Client: The target is a response regulator from Calditrichota, or possibly one domain of it.

Target sequence: MRALIVEDNFTNRKILQRFLEDKFETDVAVDGLEAVAAFQEALNEGKPYNVIFLDIMMPNKDGMEVLRDIREYEEKRGIMGLDGVKIIMTSSLEGNHDILNAFKAGCEAYIVKPYNKQQIEARLAELGCDTVTV

Starting minibinder, 68 residues: SLKLEIDFFKFLRRYSYKERKKYEKLFMKKLKELRARESEGATERERERELKELIKELKEFIERELAQ

Here is the predicted structure of the unmutated complex.
């Protein structure tokens, strides 16, 4: 399982990596431009990410812009909505309209910061991203 | 409620961008009609139930329309 962690905060990146390292090969992007580039490279190499953890509040290209760009790229490649990468939004924003806008744009889940391991595991289980049968 | 609206948008993920936009507009239209006919004394539970029924009916309608 491959995961992309898109987070500009060092501590939050390390927390997510630690939560995921037992089950996922993790890559990191520290801004939205790196995130889009990493997603496209992985898809073009035939090794797409299974899940992306995507922070909304980032400088230059925010997480909502990244989400839209990823979904547009997938559509151009003929990737159907349910076959696309699983995107879990992370944010300090907890307003109903912020959450609804993320789901309208095509995310699969939304986690309000701060993270804990149970929330991360619950969302992965809901999306079928933790089903490493061992 | 927020949970029910999220459920509808997640359902639409199975369809193309063009289809999602079409049925988002239909949902907003039907939601506006529902709110316009709500009794002033309706409880939050009654509003929730009516929204849930609307979403169920829309999902069934969309599935029939696109199963052609």
């Amino acid at each position: 399982m491959r995961a992309l962690i898109v987070e500009d905060n060092f501590t939050n990146r390390k927390i997510l990596q630690r939560f995921l390292e037992d089950k996922f090969e993790t890559d990191v992007a520290v801004d939205g431009l790196e995130a889009v580039a990493a997603f496209q490279e992985a898809l073009n190499e035939g090794k797409p990410y299974n899940v992306i953890f995507l922070d909304i509040m980032m400088p230059n290209k925010d997480g909502m812009e990244v989400l839209r760009d990823i979904r547009e790229y997938e559509e151009k490649r003929g990737i159907m909505g349910l076959d696309g990468v699983k995107i879990i939004m992370t944010s300090s924003l907890e307003g109903n309209h912020d959450i609804l806008n993320a789901f309208k744009a095509g995310c699969e889940a939304y986690i309000v910061k701060p993270y804990n391991k149970q929330q991360i595991e619950a969302r992965l289980a809901e999306l079928g991203c933790d089903t490493v049968t061992v | 409620s927020l949970k029910l609206e999220i459920d509808f948008f997640k359902f639409l993920r199975r369809y193309s961008y063009k289809e999602r936009k079409k049925y988002e507009k239909l949902f907003m239209k039907k939601l506006k009609e529902l709110r316009a006919r709500e009794s002033e004394g309706a409880t939050e539970r009654e509003r929730e139930r009516e929204l849930k029924e609307l979403i169920k009916e829309l999902k069934e309608f969309i599935e029939r329309e696109l199963a052609q």

What site does the binder cover?

Consultant: Its first helix lies against a hydrophobic patch formed by target L100 and F103. Nearby, it meets target loops at G81, L82 and G106, and the charged R71, E75, K104 and E108. All structures and outcomes here are computed predictions, not measurements. Each candidate is compared with the parent sequence, the best design so far.

Client: The first candidate has I6V and R14Y. Binder I6 rests on target F103, and R14 on target L82. What happens?

Consultant: It scores far below the parent sequence and has no reliable pose. A shorter side chain at 6 or the lost charge at 14 could be responsible.

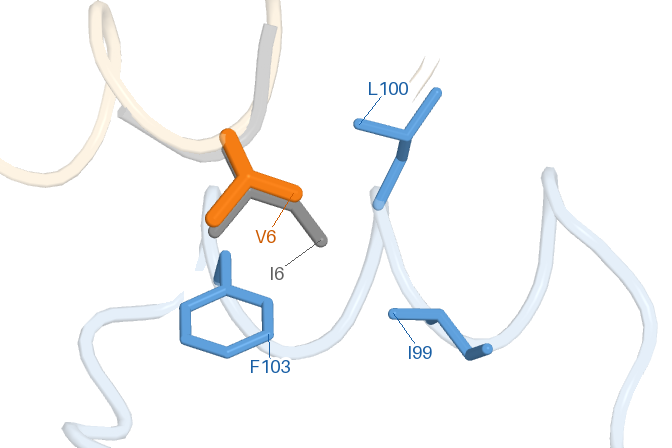
I6V beside target I99, L100 and F103, with the old side chain gray, the new one orange and target residues blue. Here and below, any dashes link polar atoms that lie close in one sampled model; the text goes by what most predictions agree on, which may be fewer bonds.

Client: What about I6F, K10R and R13T? Binder I6 and K10 touch target F103, while R13 hydrogen-bonds to the target backbone at G81 and G106 and forms a salt bridge with E108.

Consultant: These are expected to reduce affinity sharply, and the binder's placement is uncertain. Threonine lacks arginine's reach and charge, a plausible cause, though the other mutations may contribute.

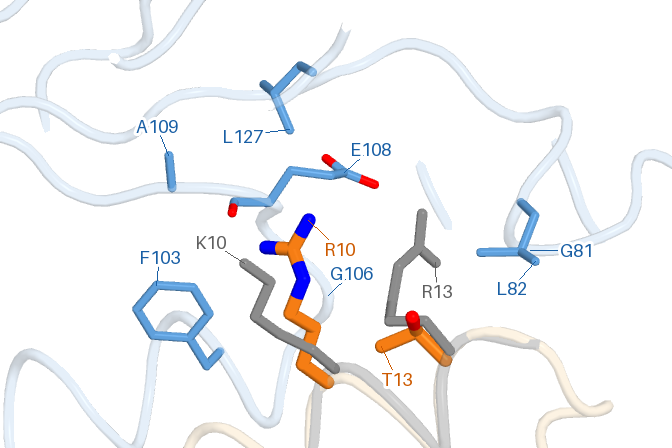
R13T and K10R, overlaid on the parent's pose, near target G81, F103, G106 and E108.

Client: And R14E alone, where the arginine lies against target L82?

Consultant: It scores below the parent sequence. No dependable pose emerges, so I can only suggest that a negative charge suits this spot poorly.

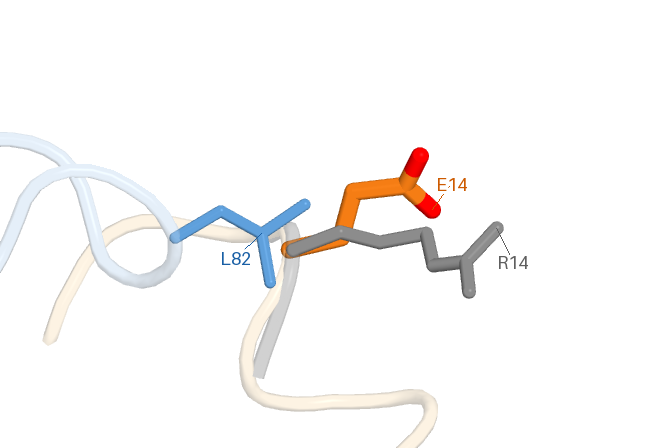
R14E beside target L82.

Client: Next come F9Y, R20H and K52R. Binder F9 touches target L100, F103 and K104; the other two make no lasting contact.

Consultant: This candidate scores above the parent sequence and replaces it. Y9 keeps the ring's contacts, H20 hydrogen-bonds to the backbone of target K104, and R52 stays out of the interface. Binder Y17 also gains contact with target R71, and binder E24 with K104. The histidine's bond is an appealing explanation, but no candidate isolates it.

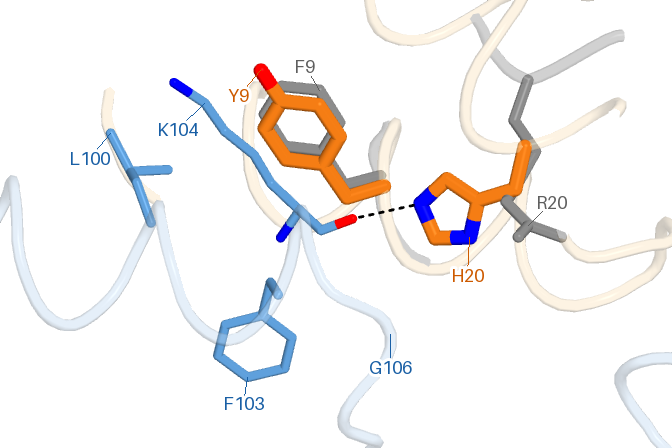
F9Y and R20H with target L100, F103, K104 and G106.

Client: How do R13S, E24Q and M28Q fare? Binder R13 bridges the target loops, while E24 leans on target K104 and M28 grazes it.

Consultant: Far below the parent sequence, with no trustworthy pose. Serine is too short to reproduce the arginine's network, which probably matters, although all three changed together.

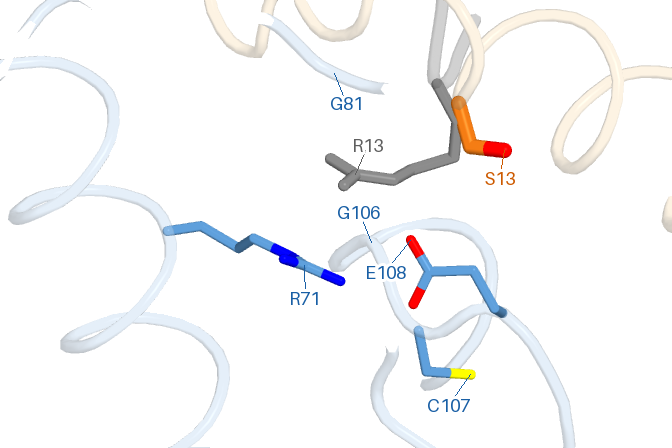
R13S among target R71, G81, G106 and E108.

Client: E5W and R14M put hydrophobic side chains where the binder touches target L100 and L82, respectively. What is predicted?

Consultant: Reduced affinity. Both new residues keep those partners, and binder L2 reaches target I99, but the recently gained contacts of binder Y17, H20 and E24 disappear. The binder may shift at the second helix's expense.

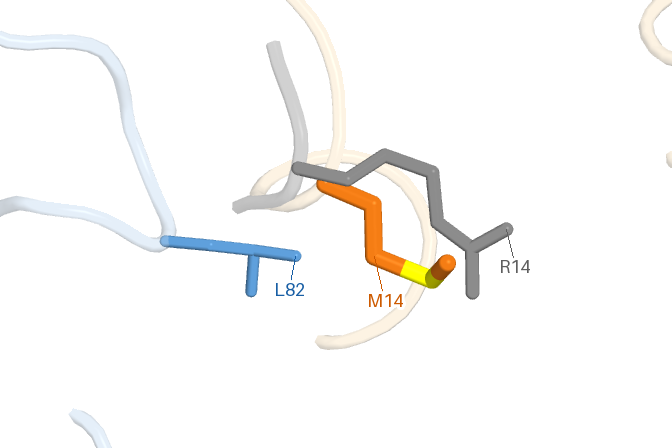
R14M next to target L82.

Client: What does E19I do, at a second-helix position with no regular target contact?

Consultant: It scores level with the parent sequence and is not kept. Isoleucine finds no partner either, which likely explains the indifference.

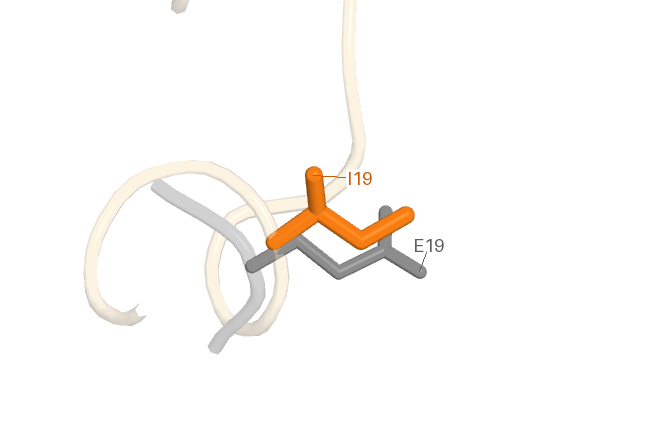
E19I, with no target residue near enough to draw.

Client: Binder K21 and M28 both just brush target K104. What about K21L with M28Q?

Consultant: The pair is expected to enhance affinity greatly, and both enter the parent sequence. The new residues still only skim K104, but binder Y17 now presses against target A105 and hydrogen-bonds to its backbone. Removing a positive charge near K104 may let the second helix settle, though neither mutation can be credited separately.

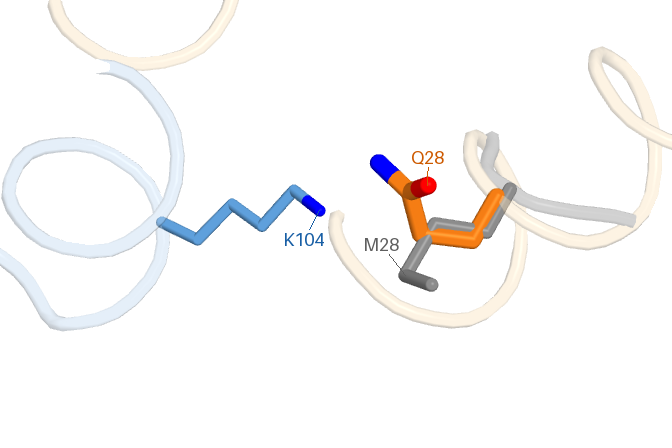
M28Q near target K104.

Client: Now K10H and Y17Q. Binder K10 touches target F103, and Y17 spans target R71, E72, E75 and A105.

Consultant: That scores far below the parent sequence. H10 keeps F103 and adds a hydrogen bond to the backbone of target E108, but Q17 loses E72 and A105, and binder Y9 leaves target L100. Glutamine probably cannot fill the space the tyrosine ring covers.

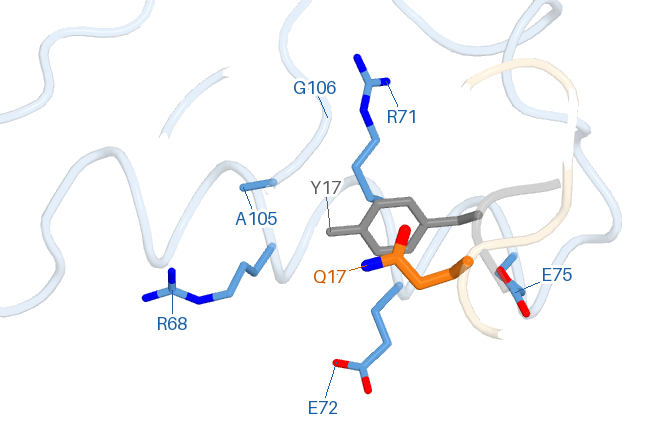
Y17Q with target R71, E72, E75 and A105.

Client: And E60K, a charge reversal at a third-helix position that does not engage the target?

Consultant: Predicted affinity is essentially unchanged, so the parent sequence stays. The lysine also makes no steady contact, so its charge presumably matters little.

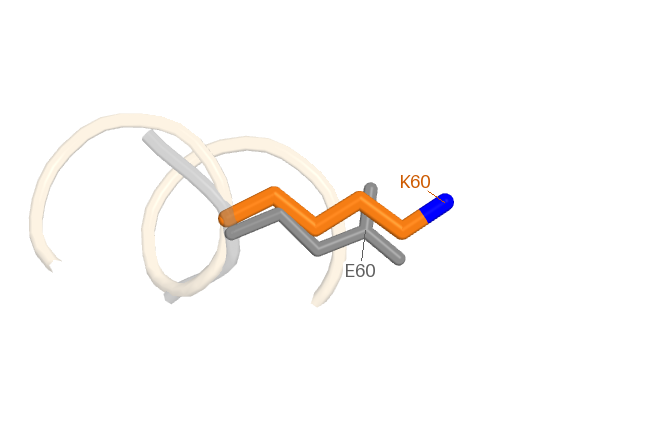
E60K, with no target residue in drawing range.

Client: Suppose Y17Q comes with E5N and E24D. Besides the tyrosine's contacts, that involves binder E5 on target L100 and E24 on target K104.

Consultant: A large reduction in affinity is expected. N5 retains L100, D24 hardly reaches K104, and binder R13 loses a backbone hydrogen bond to target L82. Q17 again gives up target E72 and A105, which points toward the tyrosine without isolating it.

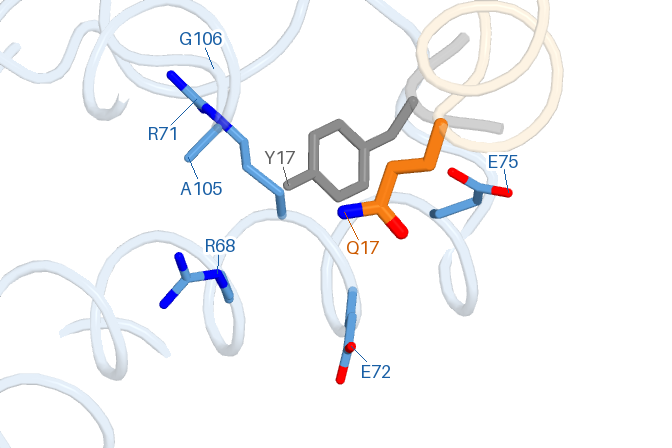
Y17Q amid target R68, R71, E72, E75 and A105.

Client: What of K10R, Y15K and K18V? Binder K10 sits on target F103, Y15 grazes target M80 and G81, and K18 grazes target E75.

Consultant: Together they score far below the parent sequence. Without a credible pose, the contacts cannot say why.

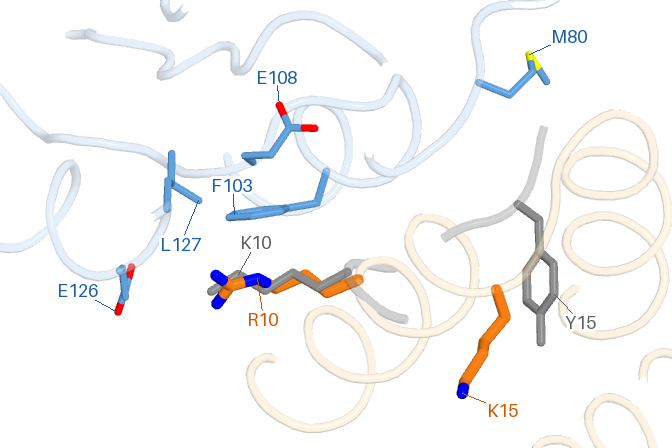
K10R and Y15K near target M80, F103 and E108.

Client: How about R14F and S16R, where binder R14 meets target L82 and the loop residue S16 meets target M80?

Consultant: They are expected to reduce affinity substantially. Both contacts persist, but binder Y17 loses its packing against target E72 and its hydrogen bonds to E75 and A105. New bulk around the binder's loop may displace the start of the second helix.

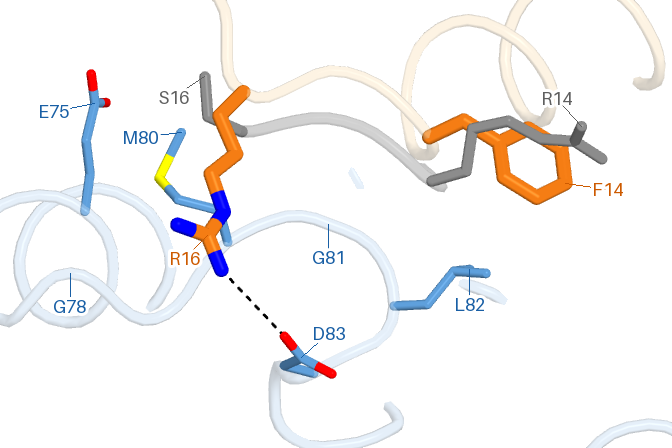
S16R and R14F with target E75, M80, G81 and L82.

Client: Take I6V with H20E. Binder I6 contacts target F103, and H20 bonds to the backbone of target K104.

Consultant: This candidate falls far below the parent sequence. V6 still meets F103 and binder L2 gains target I99, but E20 loses the bond, and binder Y17 lets go of target A105. Charged glutamate cannot donate a hydrogen bond to a backbone carbonyl, a likely problem, though valine may also cost something.

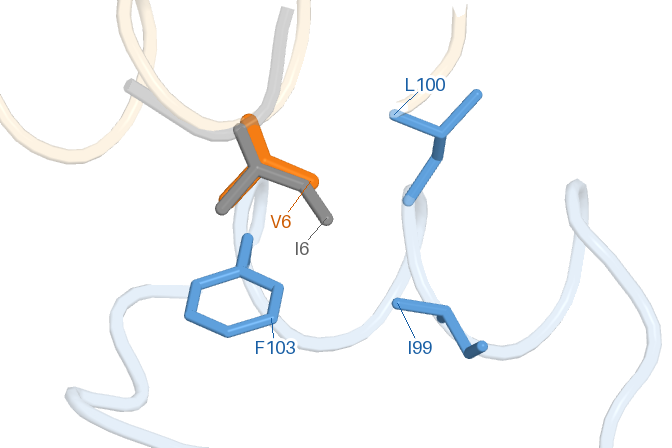
I6V facing target I99, L100 and F103.

Client: E24G removes a side chain that lies against target K104. What follows?

Consultant: It scores above the parent sequence and is carried forward. G24 has no steady contact, but binder Q28 now packs against K104, while H20 adds a hydrogen bond to the backbone of target F103 and touches G106. Glycine usually destabilizes a helix; here, the room it frees seems to let its neighbors approach the target.

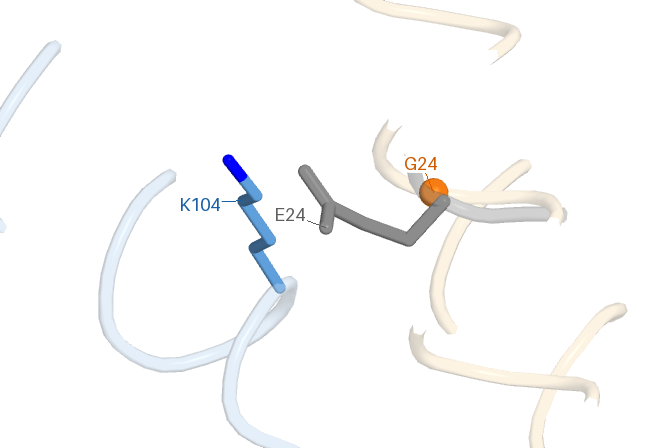
E24G beside target K104.

Client: And F11Y, K56R and F61L, all at positions without persistent target contacts?

Consultant: They score about the same as the parent sequence, which is retained. The replacements also stay off the target, and the fold appears to tolerate them.

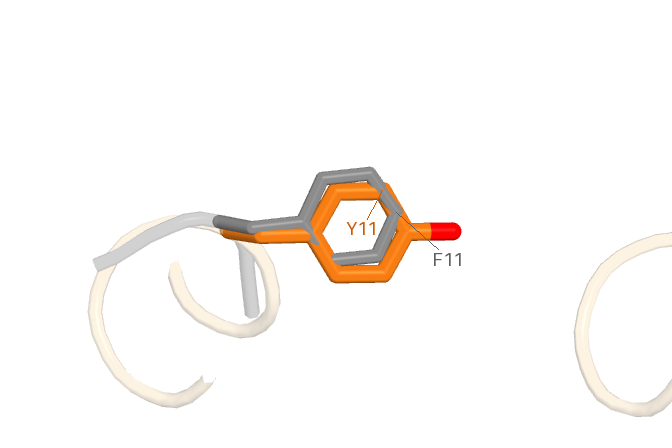
F11Y, with no target residue close enough to show.

Client: What happens with K10F and R13G? Binder K10 lies on target F103, and R13 links target G81, L82, G106 and E108.

Consultant: Predicted affinity drops steeply. F10 moves to target L127, G13 only brushes G81 and L82, and binder Y17 loses packing against target E75 and A105. Losing the arginine's network is the likeliest cause, though position 10 may share the blame.

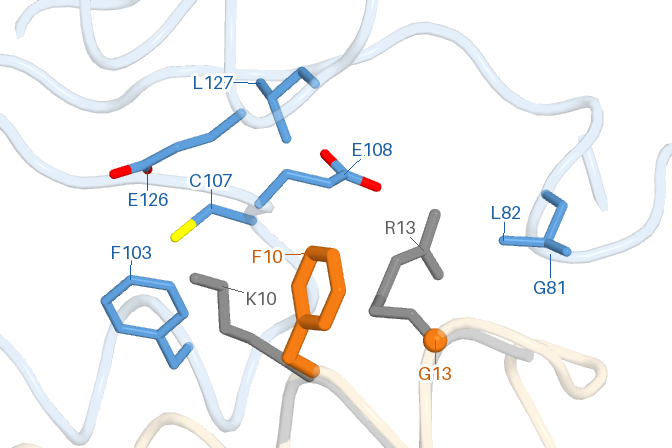
R13G and K10F with target G81, L82, F103, E108 and L127.

Client: Consider L2F, K10F and H20F. Binder L2 touches target N96 and L100, K10 touches target F103, and H20 bonds to the target backbone at F103 and K104.

Consultant: The candidate scores below the parent sequence. F2 adds target I99, F10 trades F103 for target E108 and L127, and F20 lies along target K104, A105 and G106 without the hydrogen bonds. Binder R13 also loses its backbone bond to target L82. Added packing apparently does not repay the lost polar contacts.

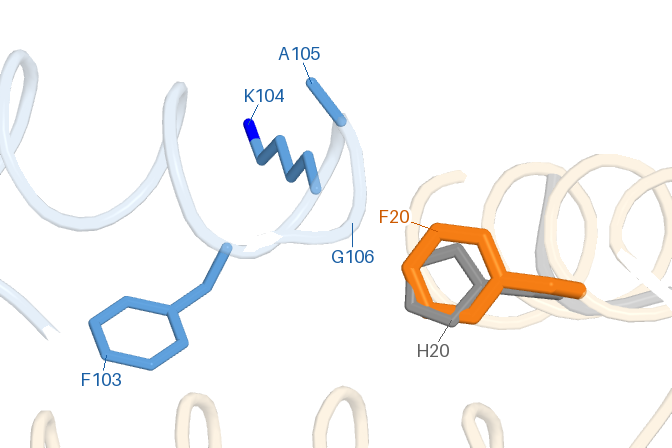
H20F alongside target F103, K104, A105 and G106.

Client: What about L2M, I6L and K18E? Binder L2 meets target N96 and L100, I6 meets target F103, and K18's backbone bonds to target E75.

Consultant: They are expected to reduce affinity. M2 keeps its partners and L6 adds target I99 and L100, but E18 loses the bond and puts a negative charge beside E75. Binder Y17 also loses packing against target A105. Repulsion may outweigh the extra hydrophobic contact.

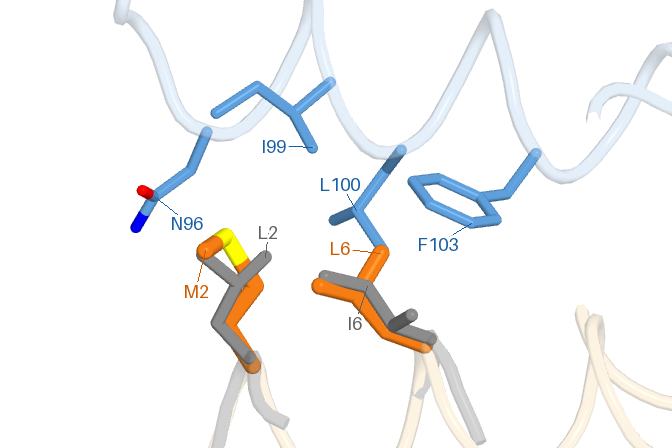
I6L and L2M with target N96, I99, L100 and F103.

Client: Which design comes out best overall?

Consultant: The one carrying F9Y, R20H, K21L, E24G, M28Q and K52R. It scores far above the starting design, and its interface is predicted with confidence.

Final sequence: SLKLEIDFYKFLRRYSYKEHLKYGKLFQKKLKELRARESEGATERERERELRELIKELKEFIERELAQ

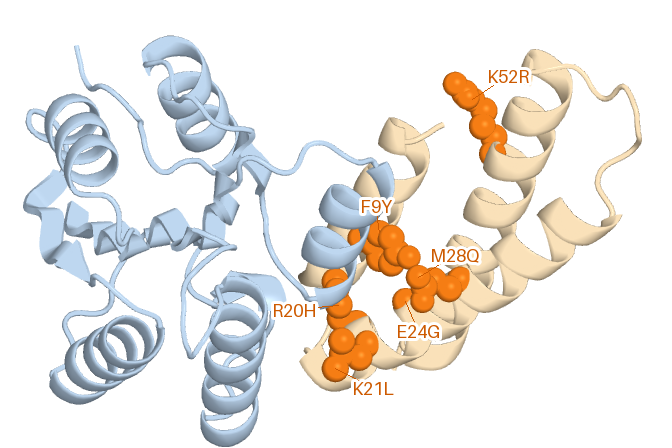
The whole final complex, with the target pale blue, the binder pale orange and side chains that differ from the start as orange spheres.

Client: So what does this target want from a binder?

Consultant: The predictions favor a first helix that covers target L100 and F103 with aliphatic side chains at 2 and 6 and an aromatic ring at 9, flanked by binder E5 and K10. They favor arginine at 13, long enough to bond to the target's loop backbones and pair with E108, and arginine at 14 against target L82.

On the second helix, they favor tyrosine at 17, spanning from target E72 to A105, and histidine at 20, hydrogen-bonding to the target backbone at F103 and K104. Around target K104, the preferred combination is uncharged: leucine at 21, glycine at 24 for room, and glutamine at 28, which hydrogen-bonds to that lysine in the final model.

They argue against shortening 13, removing the ring at 17, crowding the binder's loop, or placing acidic residues at 14, 18 or 20, although most of those lessons come from combined mutations. Candidates that change only positions away from the interface make little predicted difference, and extra hydrophobic contact is not favored when it costs the hydrogen bonds of binder R13, Y17 or H20.